The target was a bacterial polymerase beta nucleotidyltransferase domain-containing protein.

Target sequence: MAKAETFNLEAARQAFAQRHARQRTRLLALAGQAQEDFCRIIDMLIHNYHPRRIYQWGSLLHPERFQDISDIDIAVEGWEDPMIGLQALDTACQMTGFPVDLVELDRIHPAHADTIRKEGKLVYERDT

Starting minibinder sequence: QEMSPEELFDALARILEYSSDPKHRRRAEEYDEAFSEAARDGADAERFRQLLVLLRRFLERVRRR

Co-folded model of the target and the binder:
Amino acid sequence: MAKAETFNLEAARQAFAQRHARQRTRLLALAGQAQEDFCRIIDMLIHNYHPRRIYQWGSLLHPERFQDISDIDIAVEGWEDPMIGLQALDTACQMTGFPVDLVELDRIHPAHADTIRKEGKLVYERDT
Amino acid sequence: QEMSPEELFDALARILEYSSDPKHRRRAEEYDEAFSEAARDGADAERFRQLLVLLRRFLERVRRR
């Protein structure tokens, strides 16, 4: 009898699918928590640091692809002083347990900034 | 347990040179630029001190991950 060489493939398939489904449910919940933190951070940025524009980008735009190592990804326009961006990032990091990636579109490579503007979601723009 | 400024700059340099995490390298470059601006003739000593506080907190977050 070759039992050691014969798997129960139906049981193995079901175990794999159940594990995958539990992980997807957990990661979606994690993405939801990250989205809540993102919204609080946006409110803080608007009131304390007065950006001209804020974009959401990266994995929170696609919560079904969110991972344990995923960041809260934020892009900002309108800060001329490099100190402001560093202060804002420090404050944002204190508001969440997720890693925060705060980029200033005015200061990164133009091609990367253009990609974020095209693929990101504009979530705030200061009135003209 | 508090890192001295020399230890902070050593850690920053290691991130610039050896970190495989592009987000950490980008942040380290931003600190390096900000310190360079603060250190020019007429440098604002308060600005330099604030950058040290922010850098310390950044590095603590990197280590705790």

All structures and binding outcomes here were predicted by computation, and none was measured.

The first step made R27Y, E30D and E37P in the starting design, the initial baseline. Binder Arg27 had rested on target Leu89 and hydrogen-bonded to the Leu102 backbone, while binder Glu30 and Glu37 grazed target Leu86 and Pro82, respectively. The variant was far inferior by the score. It had no reliable bound pose, possibly because proline disrupted the binder's second helix.

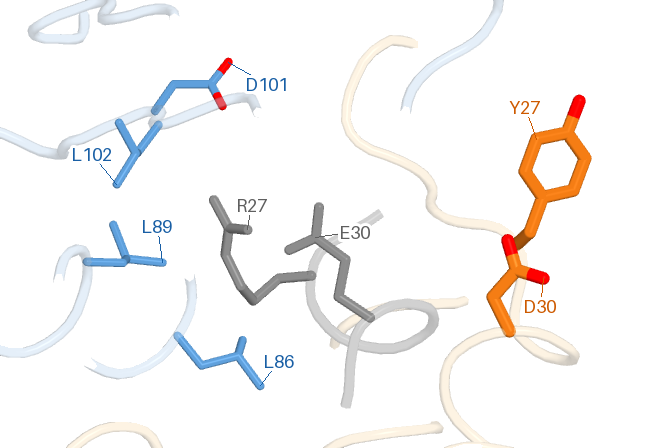
R27Y and E30D overlaid on the earlier pose, with old side chains gray, new ones orange, and target Leu86, Leu89, Asp101 and Leu102 blue. Dashes in these pictures mark polar contacts in a single prediction; some don't hold up in repeat predictions, and the text doesn't count them.

Step two tried E37R alone, where glutamate had brushed target Pro82. This was expected to enhance affinity and became the baseline. Binder Arg37 and Ala34 now sat against Pro82, and binder Gln50 against target Met83. The added packing apparently outweighed repulsion from the nearby target Arg107.

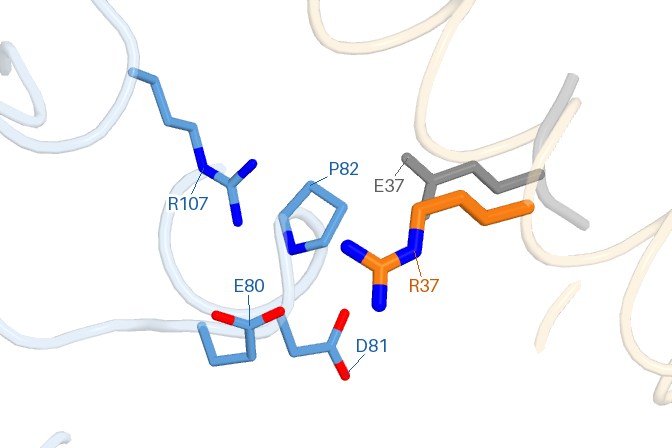
E37R beside target Pro82 and Arg107.

R65K changed the binder's terminal residue, which had skimmed target Gly97 and Pro99. Predicted affinity was essentially unchanged, so the baseline stayed. Lysine found no lasting partner, suggesting that those light contacts mattered little.

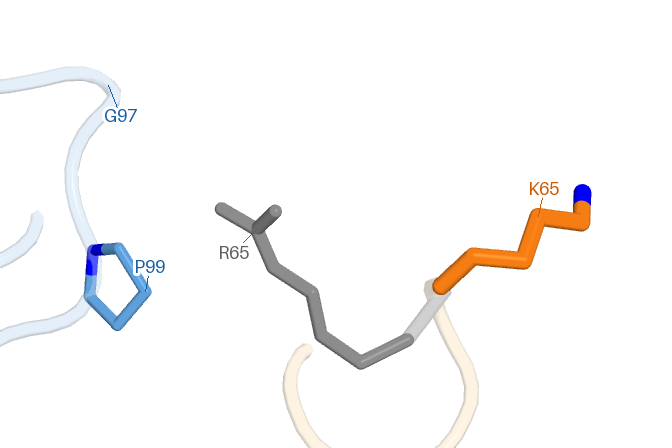
R65K near target Gly97 and Pro99.

Next came L54A and R57W in the binder's third helix. Leu54 had nestled against target Leu86, Gln87 and Asp90, and binder Arg57 had formed a salt bridge with that aspartate. The pair was expected to reduce affinity greatly. No dependable complex emerged, plausibly because nonpolar bulk and a charge pair disappeared together.

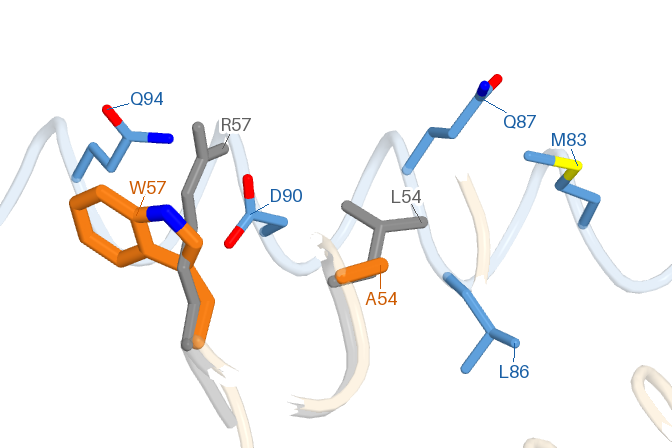
L54A and R57W overlaid on the earlier pose, near target Leu86, Gln87 and Asp90.

Step five combined R26K, Q50R and R61Q. Binder Arg26 had paired with target Asp101, Gln50 had touched target Met83, and Arg61 had bridged to target Asp90 while leaning on Cys93. By the score, the result was far inferior. Its placement was uncertain, perhaps because both salt bridges were compromised.

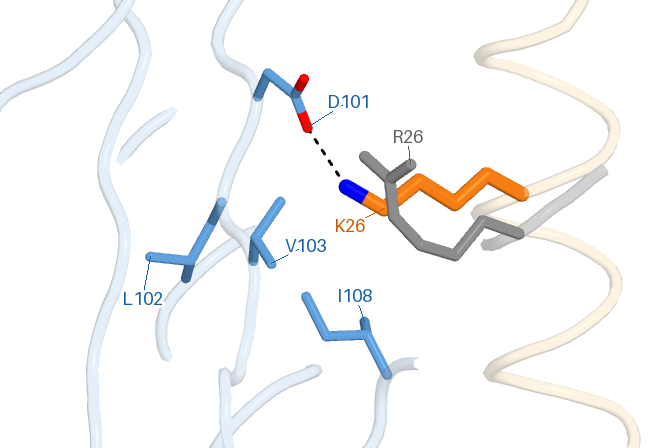
R26K near target Asp101, Val103 and Ile108.

E30H and L51V replaced a glutamate near the like-charged target Glu104 and a leucine lying on target Met83. This design was inferior by the score. Yet binder His30 hydrogen-bonded to target Glu104 and the Pro82 backbone, and met Pro82, Gly85, Leu86 and Arg107. Binder Val51 still reached Met83, so the contacts did not explain the decline, although the smaller valine may have fitted less snugly.

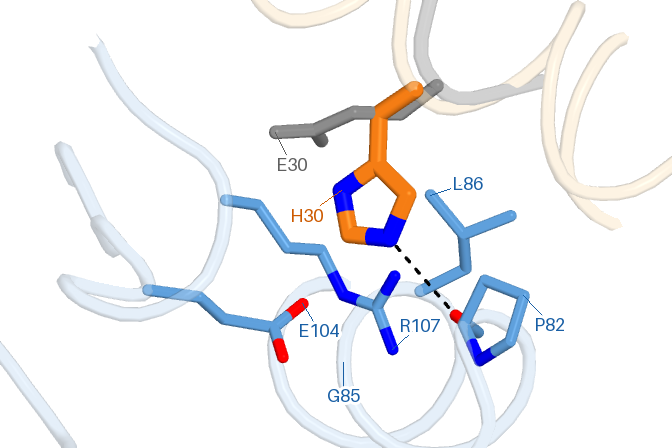
E30H among target Pro82, Leu86, Glu104 and Arg107.

Step seven introduced R47Y and L51Q. Both original residues had touched target Met83, and the arginine had also formed a salt bridge with target Asp81. The replacements were expected to reduce affinity sharply. Both kept contact with Met83, and tyrosine hydrogen-bonded to Asp81, but binder Gln50 lost its packing. Polar glutamine was probably a poor substitute for leucine against methionine.

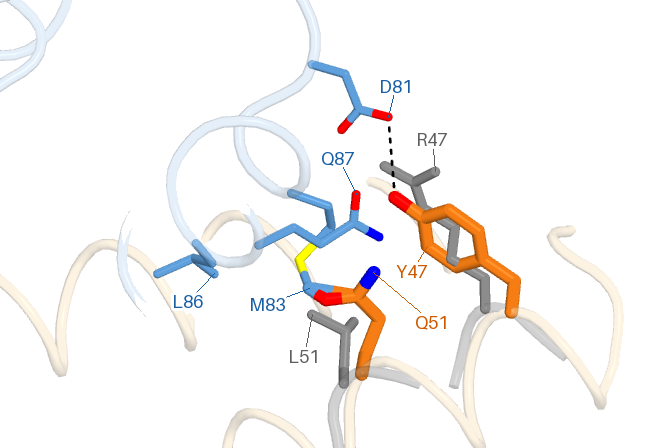
R47Y and L51Q beside target Asp81 and Met83.

R37K and R65Q exchanged two binder arginines, one against target Pro82 and near Arg107, the other grazing target Gly97 and Pro99. Superior by the score, this became the baseline. Binder Lys37 kept the Pro82 contact without approaching Arg107, while Gln65 had no steady partner. Binder Ala34 left Pro82, and binder Glu30 no longer lay near target Glu104. Reduced repulsion may have accounted for the gain.

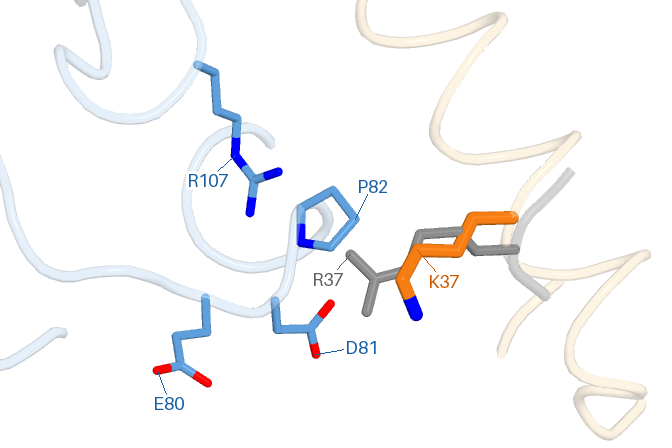
R37K beside target Pro82 and Arg107.

Step nine made R25V, D44P and Q50E, where only the glutamine had a regular partner, target Met83. The variant was comparable by the score and was not retained. Binder Glu50 kept that contact and hydrogen-bonded to target Gln87. Any benefit may have been offset as binder Arg27 lost a salt bridge to target Asp101 and binder Glu30 again neared target Glu104.

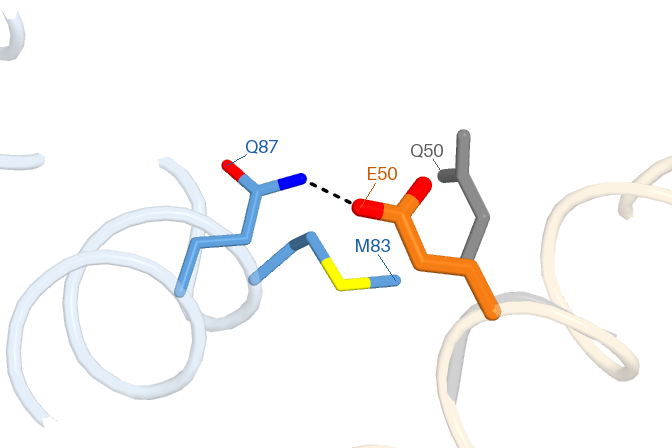
Q50E with target Met83 and Gln87.

L51F and R61K altered the leucine on target Met83 and the arginine spanning target Asp90 and Cys93. Together they were expected to reduce affinity substantially. Phenylalanine still met Met83, but lysine lost the salt bridge and only brushed Cys93. Binder Lys23 and Gln50 also lost packing. The missing charge pair, the bulky ring or both could have been responsible.

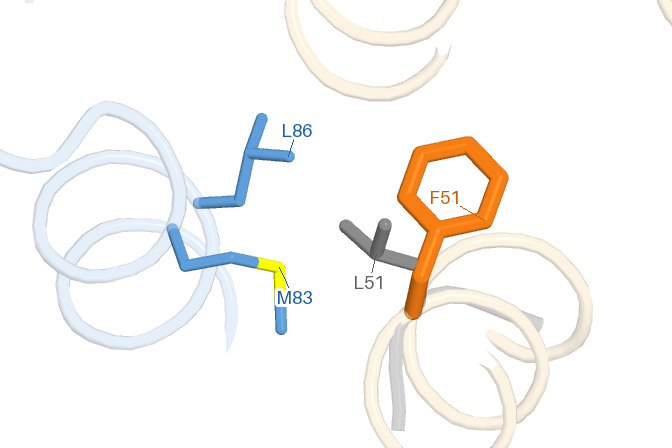
L51F near target Met83 and Leu86.

Step eleven changed only that leucine on target Met83, through L51H. The design proved far inferior by the score and could not be placed with confidence. This isolated position 51 as sensitive, probably because a polar ring could not reproduce leucine's hydrophobic fit.

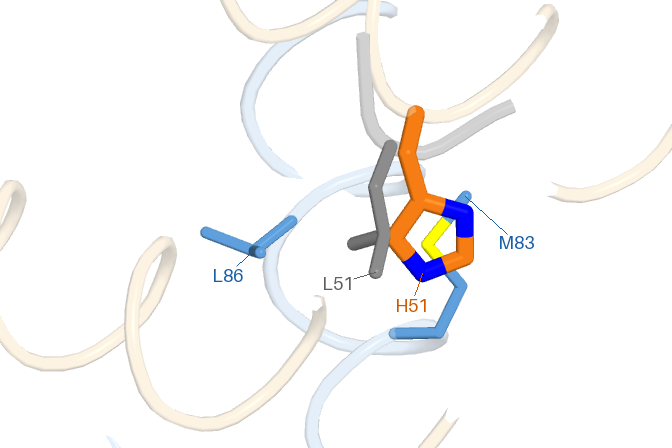
L51H near target Met83 and Leu86.

With Q50G and R61L, the binder exchanged its glutamine on target Met83 and its arginine on target Asp90 and Cys93. These replacements were expected to reduce affinity. Glycine scarcely reached Met83, and leucine preserved the Cys93 contact but could not pair with Asp90. Either loss might have contributed.

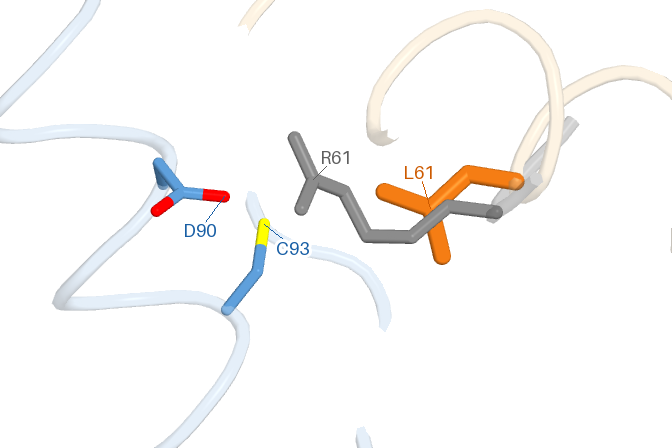
R61L beside target Asp90 and Cys93.

Step thirteen joined R26K, at a salt bridge to target Asp101, with Q50M, at a contact with target Met83. The outcome was inferior by the score. Binder Met50 maintained the packing, whereas Lys26 merely grazed target Ile108. The broken bridge seemed the likelier cause, since lysine has arginine's charge but less reach.

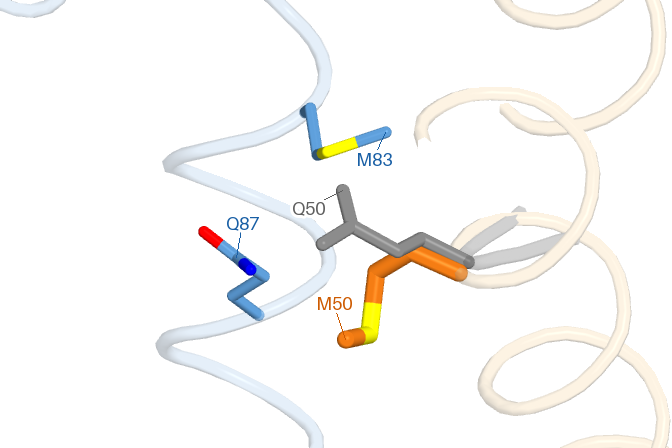
Q50M with target Met83 and Gln87.

R47K and R61E replaced arginines that had bridged to target Asp81 and Asp90 and touched Met83 and Cys93, respectively. A large reduction in affinity was expected. Binder Lys47 preserved both interactions, but Glu61 had no stable contact, suggesting that a negative charge was unwelcome beside Asp90.

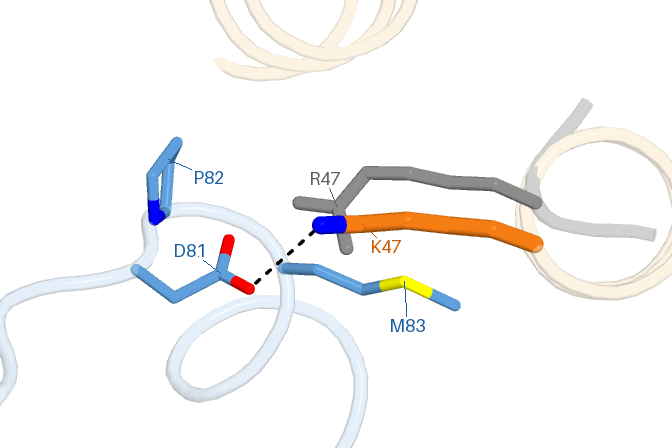
R47K beside target Asp81, Pro82 and Met83.

Step fifteen applied R57E and R61F to the two binder arginines paired with target Asp90. The variant was markedly inferior by the score and yielded no trustworthy pose. Removing both positive partners and adding an acid likely turned attraction into repulsion.

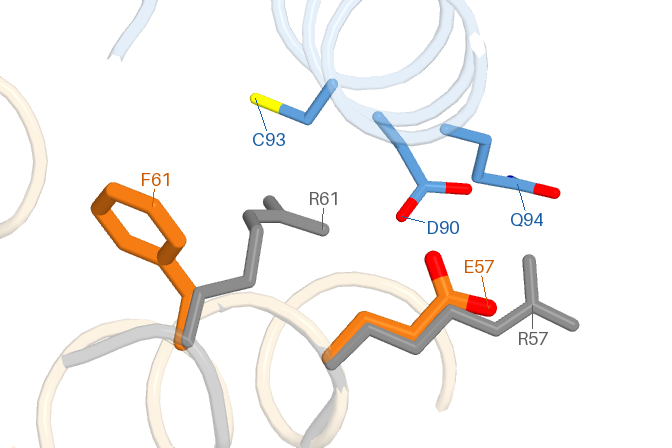
R57E and R61F overlaid on the earlier pose, near target Asp90, Cys93 and Gln94.

R27L and L51E followed. Binder Arg27 had engaged target Leu89, Asp101 and the Leu102 backbone, while binder Leu51 lay on target Met83. The combination was expected to reduce affinity severely. No convincing bound arrangement appeared. A charge against methionine was a plausible cause, though the arginine's polar bonds were also gone.

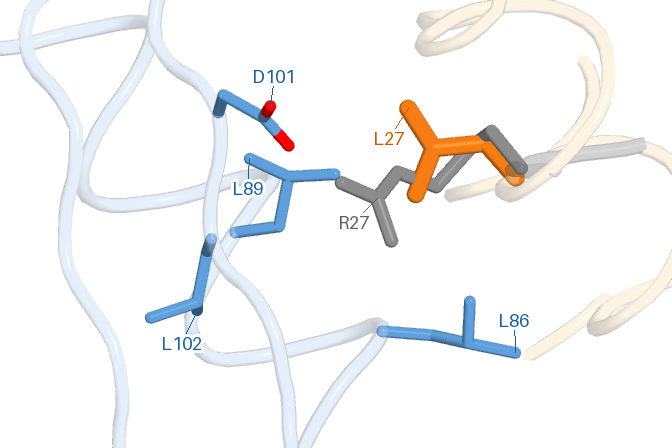
R27L overlaid on the earlier pose, near target Leu89, Asp101 and Leu102.

Step seventeen brought R27F, Y31F and F58Y. Binder Arg27 had held the same three partners, Tyr31 had rested on target Leu86, and binder Phe58 had lacked a steady contact. The trio was superior by the score and became the baseline. Binder Phe27 covered target Leu86 and Leu89, binder Tyr58 reached Leu89, and binder Phe31 only skimmed Leu86. Aromatic packing on the leucines seemingly more than repaid the lost polar bonds, although no single replacement could be credited.

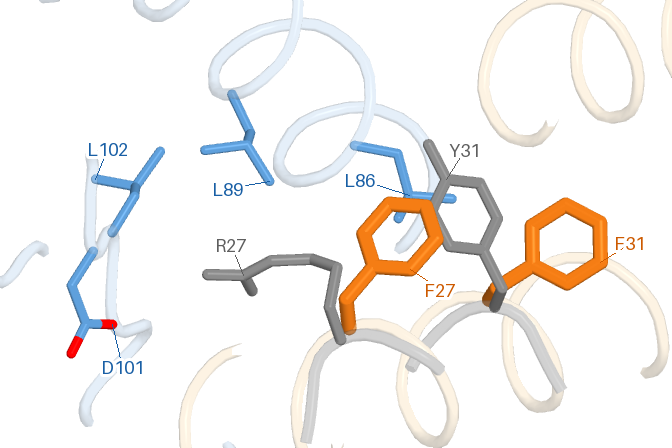
R27F and Y31F near target Leu86, Leu89 and Asp101.

E30A and V53G replaced the glutamate near target Glu104 and a valine with no regular target partner. They were expected to enhance affinity and were kept. Binder Ala30 lightly touched target Pro82 and Leu86, while binder Gly53 remained unengaged. Relief of repulsion at position 30 may have helped, even though binder Asp21 approached target Asp71 and binder Arg47 lost its bridge to target Asp81.

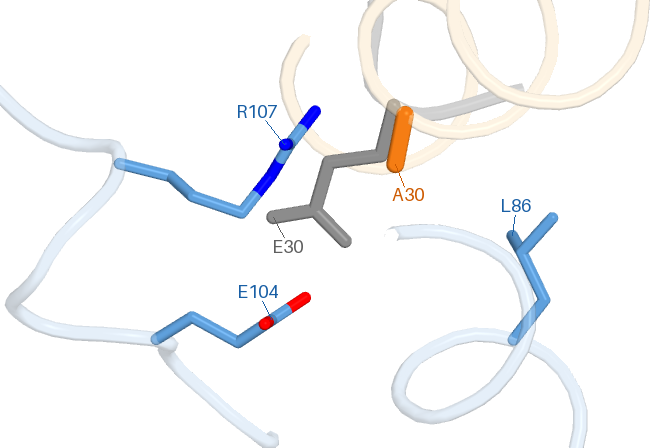
E30A near target Leu86, Glu104 and Arg107.

That design was the best overall, with a confidently modelled interface, and was far superior to the start by the score. It carried R27F, E30A, Y31F, E37K, V53G, F58Y and R65Q.

Final sequence: QEMSPEELFDALARILEYSSDPKHRRFAEAFDEAFSKAARDGADAERFRQLLGLLRRYLERVRRQ

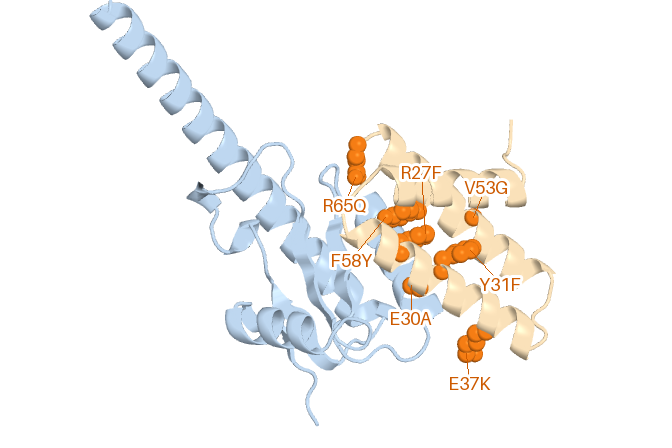
The final complex, with the target pale blue, the binder pale orange and the changed side chains as orange spheres.

The predictions favored a hydrophobic center flanked by salt bridges. Binder Phe27, Phe31, Leu54 and Tyr58 covered the patch formed by target Leu86 and Leu89, while binder Arg47, Gln50, Leu51 and Leu54 gathered around target Met83. Leucine appeared best at position 51, since every variant with a smaller, aromatic, polar or charged residue there fared worse, although only histidine was tested alone.

Around that center, the predictions favored positive side chains facing the target's aspartates: binder Lys23 at Asp71, Arg26 at Asp101, and Arg57 and Arg61 at Asp90. Lysine did not preserve the bridges at positions 26 and 61. Binder Glu33 paired with target Arg107, and the preferred design had a small neutral residue at 30 and lysine at 37. The patterns to avoid, inferred mostly from combined replacements, were acids facing target Asp90 or Glu104, reduced bulk at binder position 54, and proline within the second helix.